The surface covered by the binder ran from the amino terminus of the target across a short strand and its adjoining loop, taking in part of a helix on one side and a strand from late in the chain on the other. The target was a HicB-like antitoxin domain-containing protein from Chloroflexota, possibly represented here by a single domain, and the binder was a minibinder of 89 residues. All structures and binding effects described here were computed, and none was measured.

Target sequence: MTTLIAVYNSQGCVGRCDARCYEAVTPICTCICGGRNHGAGRDKSIENTRELAQQWIAAYTQEHQLGKVSTEIHEECQQPTLWSSVT

Starting binder sequence: MKIYSFEAGDVDIHILHGENNHFVMLESETKFGPYAFEIKITKEGSRYRIEWKPLDDVEDLSEEERRELEREFRRLFEKYKDEILRRIQ

The predicted pose of the binder on its target:
């Protein structure tokens, strides 16, 4: 799965970060990560997205006046619960 | 609005369930690099209307390369179309 984070509304996908961003070799980034994942590679981008996804969603939604959105965050980018403590 | 995503070998598929319309995003590592195409699917009685959204971020591709990319994503959609349509029912 190449999409790390995506934002959707009634018009479809209105923002995302995927391999077009984190494998990019060009200098310009327009994705939801604000350049943080740009060219950084998949592993680093997963770490960044895990830490910052909610901040990016909030800022991106406000900046673009998107209203109510649905979000998708890659499983590896979600904040882990302590695995051994869940029963 | 519900989102369902799955990997099918050569393509990643994201399905967004709306009330009247469904959106499907296909992501693939193509010979031109990673790209995504978004499709709007509208149920009209017992049939589906399928609309492809224009490609984004293809300024560095020639017109022929863009057409080739579109053909690849249409092929990927047709390959998995029955599974996609089954999931939006």
């Amino acid at each position: 799965m190449t999409t790390l984070i995506a934002v959707y509304n009634s018009q479809g996908c209105v923002g995302r970060c995927d391999a077009r961003c984190y494998e990019a070799v060009t200098p310009i980034c327009t994705c939801i990560c604000g350049g943080r994942n740009h060219g950084a590679g998949r592993d680093k981008s997963i770490e960044n997205t895990r830490e910052l996804a909610q901040q990016w969603i909030a800022a991106y939604t406000q900046e673009h006046q998107l209203g109510k959105v649905s979000t998708e965050i890659h499983e590896e980018c979600q904040q882990p619960t302590l695995w051994s403590s869940v029963t | 609005m519900k989102i369902y995503s799955f990997e099918a070998g050569d393509v990643d598929i994201h399905i967004l369930h709306g009330e009247n319309n469904h959106f499907v995003m296909l992501e693939s590592e193509t010979k031109f690099g990673p790209y995504a195409f978004e499709i709007k699917i509208t149920k009209e009685g017992s049939r589906y209307r399928i609309e492809w959204k224009p490609l984004d971020d293809v300024e560095d591709l020639s017109e022929e390369e863009r057409r080739e990319l579109e053909r690849e994503f249409r092929r990927l959609f047709e390959k998995y179309k029955d599974e996609i349509l089954r999931r939006i029912q």

The starting design presented a β-sheet to this surface. Its first two strands lay against the target's Met1, Tyr8 and Glu72, while its third and fourth reached Thr3, the Ser10 to Gly12 loop, Arg16 and Arg20. Each mutant was made from, and compared with, the best design so far, termed the incumbent.

The binder with D12R and A36Y was predicted to underperform the starting design by a wide margin. Binder Asp12, in the second strand, had rested against the target's Met1 and hydrogen-bonded to the backbone of Thr2, while binder Ala36, in the fourth, had only grazed the target's Arg16. The mutant could not be placed reliably on the target. Either the charge reversal or the added bulk might have been responsible, and neither change was kept.

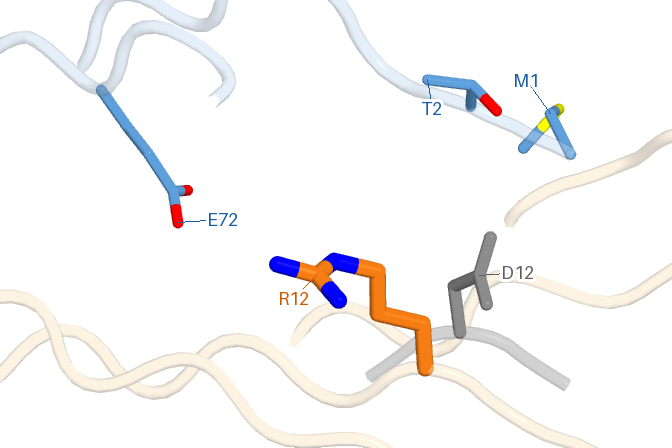
D12R is shown near target Met1, Thr2 and Glu72, with the old side chain in gray, the new one in orange and the target's residues in blue. Only one of the repeated predictions is pictured each time, with dashes for its possible hydrogen bonds; the discussion ignores those that don't recur across predictions.

The L16F and D60E variant was predicted to gain affinity for the target. In the second strand, binder Leu16 had packed against the target's Tyr8, and phenylalanine extended this contact to Ser70. Binder position 60, in a loop, made no lasting contact with either side chain. The broader aromatic surface was the likelier source of the gain, although the changes were not separated. Both were carried forward.

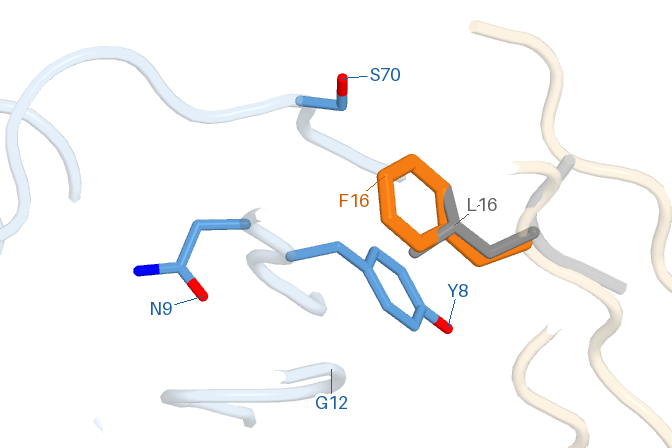
L16F is shown with target Tyr8, Asn9, Gly12 and Ser70.

The interface after F16D and E27D was, in the prediction, far less stable, and no dependable binding arrangement emerged. Binder Phe16 had covered the target's Tyr8 and Ser70, while Glu27, in the binder's third strand, had hydrogen-bonded to the target's Thr3 and formed a salt bridge with Arg16. The first change put a charge at a packing site, and the second shortened the reach of a carboxylate. Either could have been costly, and the incumbent stood.

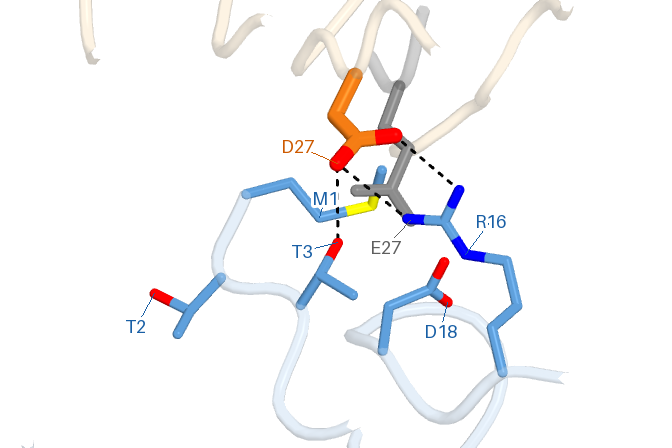
E27D is shown with target Met1, Thr2, Thr3, Arg16 and Asp18.

The binder with V58Y was predicted to outbind the incumbent. Val58, in a binder loop, had made no persistent contact, whereas tyrosine packed against the target's Arg20. An aromatic ring suits arginine because it can lie against both the aliphatic stem and the flat, charged tip. Binder Pro34 gave up its contacts with Arg20 and binder Asp56 its salt bridge with Arg16, but the exchange was evidently favorable. This mutant became the incumbent.

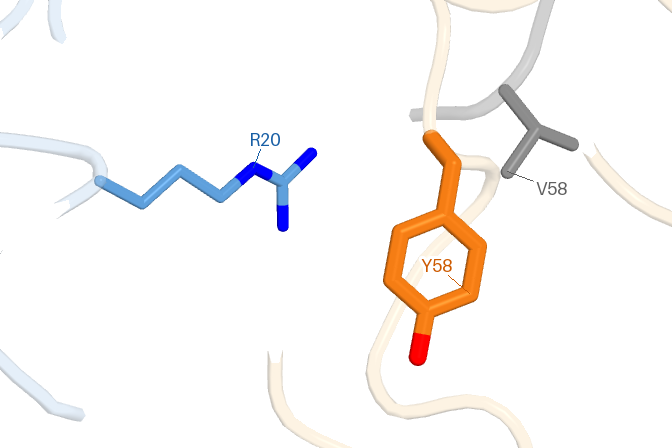
V58Y is shown with target Arg20.

The variant combining F16L, Y35W and Y58F was expected to lose affinity. Binder Leu16 touched the target's Tyr8 and Gly12 but no longer Ser70. Trp35, in the binder's fourth strand, packed against the target's Arg20 as tyrosine had, whereas Phe58 did not hold that contact. The tyrosine hydroxyl may have helped to position the ring at 58, but the loss could not be assigned to any single change, and all were discarded.

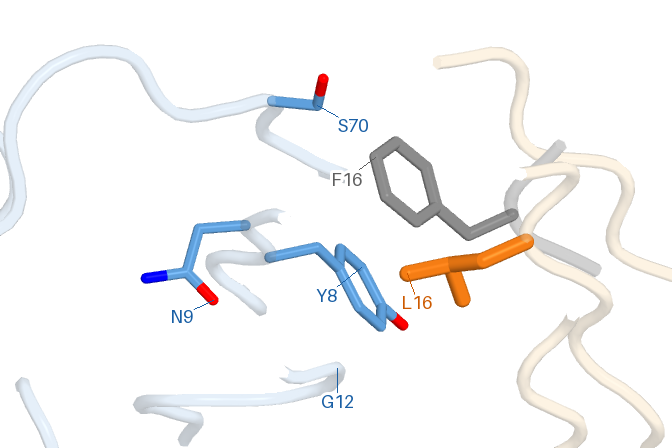
F16L is shown with target Tyr8, Asn9, Gly12 and Ser70.

With G18M, the modelled interface was more stable. Gly18, in the binder's second strand, had no side chain to offer the target, and methionine reached across to pack against its Ser10. The flexible, nonpolar chain probably covered a part of the target loop that had been left open, and replacing glycine may also have steadied the strand. The change was retained.

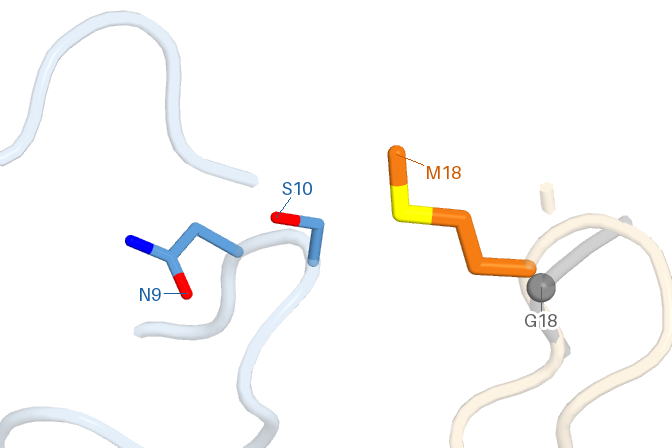
G18M is shown with target Asn9 and Ser10.

The binder with D12E, M18A and Y58V was predicted to bind less well than the incumbent. The longer acid at binder position 12 left the target's Met1 and hydrogen-bonded to Thr3 instead. Binder Ala18 only brushed the target's Asn9 and Ser10, and Val58 lost the contact with Arg20. Giving up the packing of Met18 and Tyr58 could account for the decline, leaving the effect of D12E itself unresolved. The mutant was set aside.

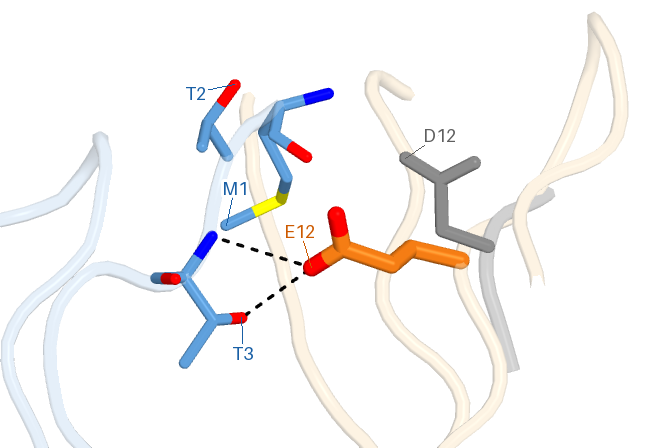
D12E is shown with target Met1, Thr2 and Thr3.

The A8L variant was predicted to keep roughly the incumbent's affinity. Neither alanine nor leucine at this position in the binder's first strand engaged the target. Elsewhere, binder Leu55 gained contact with the target's Arg16, while binder His14 lost a hydrogen bond to Thr3 and binder Met25 its packing against Cys13. These shifts brought no apparent net benefit, and the incumbent remained.

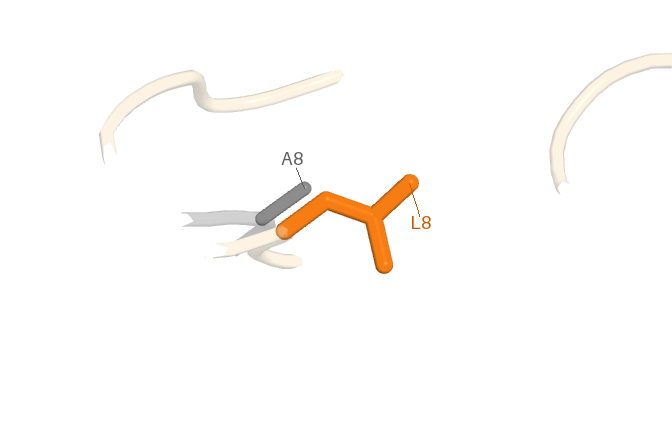
A8L is shown, with no target residue near enough to be drawn.

After E27L, the computed interface was much less stable. Binder Glu27 had hydrogen-bonded to the backbone and side chains of the target's Thr2 and Thr3, besides pairing with Arg16. Leucine could supply none of this chemistry, and the mutant had no reliable placement on the target. Although the glutamate lay near the like charge of the target's Asp18, its polar network appeared to outweigh any repulsion. The change was rejected.

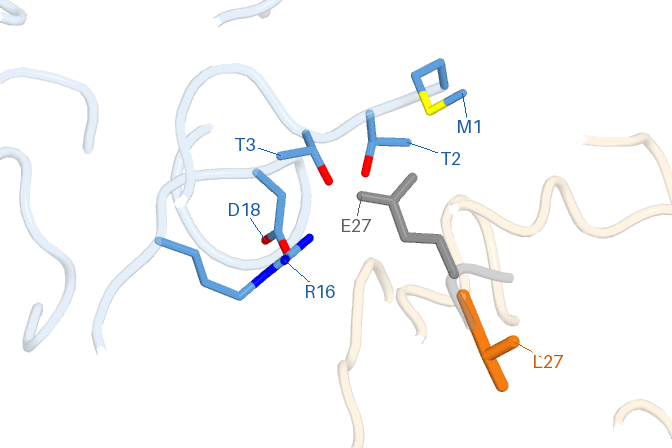
E27L is shown with the mutant laid onto the earlier design's pose, beside target Thr2, Thr3, Arg16 and Asp18.

The binder with I13S was predicted to fall far short of the incumbent. Position 13, in the binder's second strand, had no steady contact with the target before or after, so direct interactions did not explain the result. Binder Ile3, however, lost its packing against the target's Tyr8 and Ser70, and new contacts elsewhere did not compensate. Because side chains alternate between the faces of a strand, Ile13 probably pointed into the binder's core, where a small polar residue could have unsettled the sheet. Isoleucine was kept.

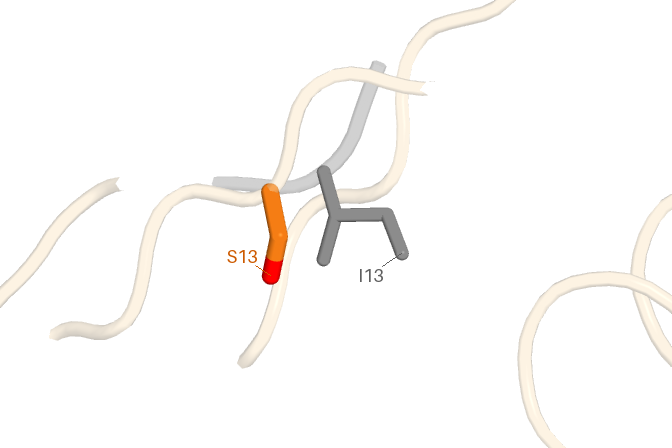
I13S is shown, with no target residue within drawing range.

The variant carrying N21E, I39L and S46G was expected to retain about the same affinity. These binder positions, in the third strand, the fourth strand and a loop respectively, made no sustained contact with the target in either form. Binder Ser5 gained a hydrogen bond to the target's Glu72 as binder His14 lost one to Thr3. The changes seemed to be tolerated, but were not adopted.

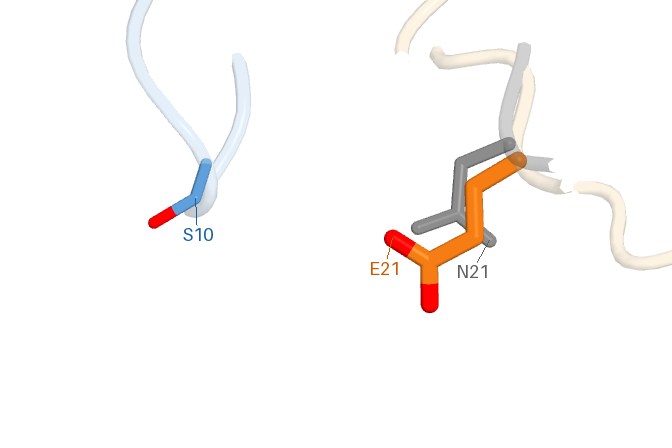
N21E is shown with target Ser10.

The interface after M1E, A8L and F37Y was predicted to be more stable. The binder's Met1 had only skimmed the target's Ser70, whereas glutamate formed a hydrogen bond with it. Binder Leu8 and Tyr37, the latter in the fourth strand, stayed clear of the target. Since A8L alone had been neutral, the new bond was an attractive explanation, although an indirect effect of F37Y or of the combination remained possible. All three changes entered the incumbent.

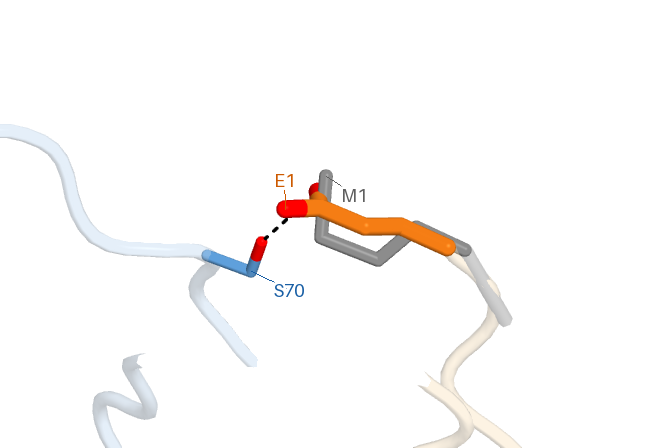
M1E is shown with target Ser70.

The binder with M25L was predicted to match the incumbent, or nearly so. Methionine and leucine at this third-strand position both packed against the target's Arg16, suggesting that a medium-sized nonpolar side chain sufficed whether or not it was branched. Methionine stayed in place.

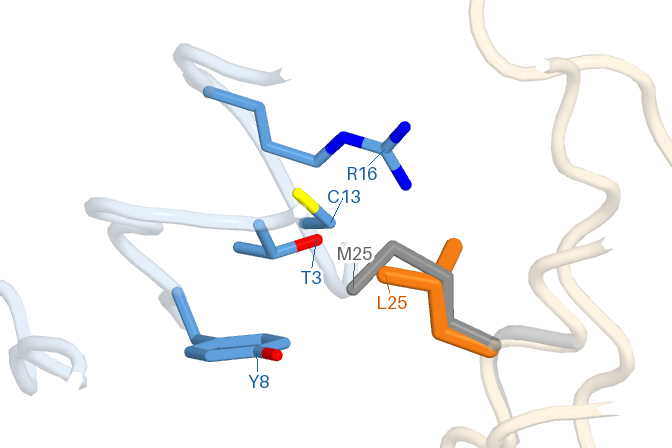
M25L is shown with target Thr3, Tyr8, Cys13 and Arg16.

The F16Q variant was predicted to lose affinity. Binder Phe16 had packed against the target's Tyr8, Asn9 and Ser70. Glutamine still touched Tyr8 and added a hydrogen bond to the backbone of Asn9, but it lost Ser70, and the neighboring binder Phe23 lost the target's Ser10. The new bond apparently did not repay the loss of a broad nonpolar ring, in keeping with the earlier mutants at this position. The incumbent was unchanged.

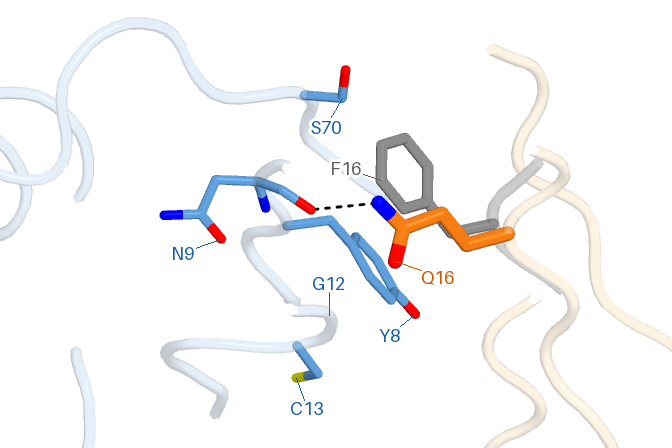
F16Q is shown with target Tyr8, Asn9, Gly12, Cys13 and Ser70.

Following F23S, the modelled interface was less stable. Phe23, in the binder's third strand, had lain across the target's Ser10, Gln11 and Gly12, whereas serine touched only Tyr8. Glycine leaves the backbone exposed for a flat ring to rest on, and serine was presumably too small to provide that cover. The change was not carried forward.

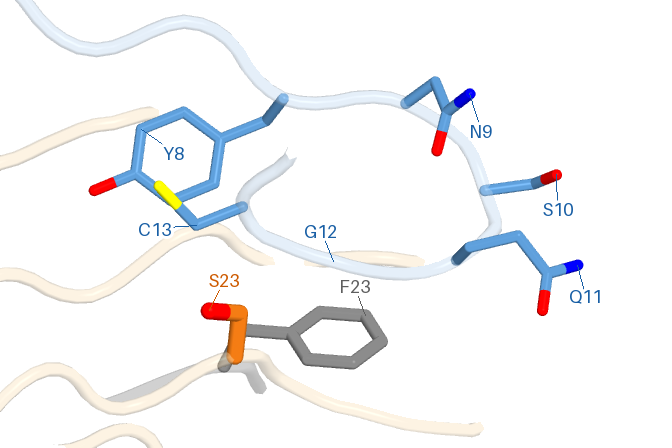
F23S is shown with target Tyr8 and the neighboring Asn9 to Cys13 segment.

The binder with H14F was predicted to underperform the incumbent severely. His14, in the binder's second strand, had packed against the target's Met1, Thr3 and Glu72 and hydrogen-bonded to the last of these. Phenylalanine preserved the packing against Met1 and Thr3 but lost Glu72 entirely. A ring without polar atoms probably left that carboxylate short of a partner, and histidine was retained.

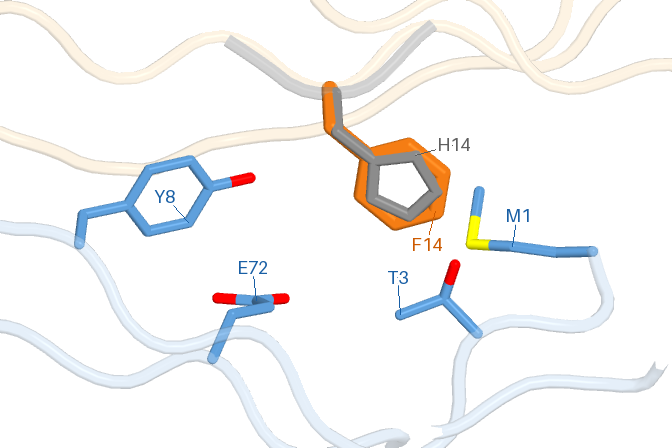
H14F is shown with target Met1, Thr3, Tyr8 and Glu72.

The best design overall was therefore the incumbent formed by M1E, A8L and F37Y, which also carried L16F, G18M, V58Y and D60E. It was predicted to bind far better than the starting design, with a confidently modelled interface. In this model, binder Glu60, initially without a steady partner, joined binder Asp56 in forming salt bridges with the target's Arg20.

Final binder sequence: EKIYSFELGDVDIHIFHMENNHFVMLESETKFGPYAYEIKITKEGSRYRIEWKPLDDYEELSEEERRELEREFRRLFEKYKDEILRRIQ

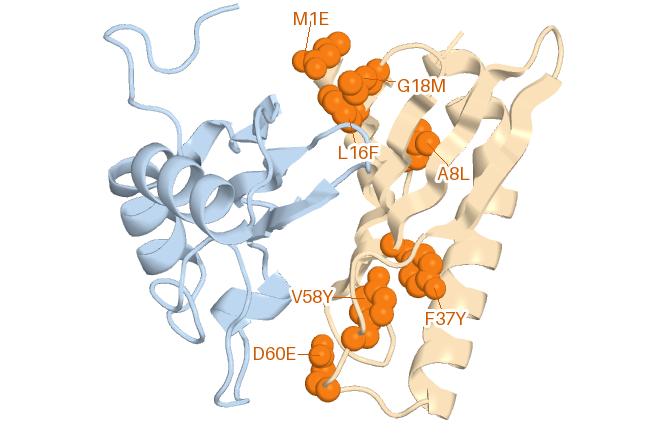
The whole final complex is shown with the target in pale blue, the binder in pale orange and the side chains that differ from the start as orange spheres.

Taken together, the predictions favored a binder with specific polar partners surrounded by broad packing surfaces. The polar positions were Glu27, facing the target's Thr2, Thr3 and Arg16, and His14, facing its Glu72. Packing was best supplied by phenylalanine at binder position 16 against the target's Tyr8 and Ser70, phenylalanine at 23 and methionine at 18 over its Ser10 to Gly12 loop, and tyrosine at 58 against its Arg20. Either methionine or leucine served at binder position 25, while the case for acidic residues at 1 and 12 rested on combined changes and was less certain. The predictions disfavored nonpolar replacements for Glu27 or His14, smaller polar residues in place of Phe16 or Phe23, and the loss of hydrophobic bulk at Ile13, which appeared to support the interface from behind.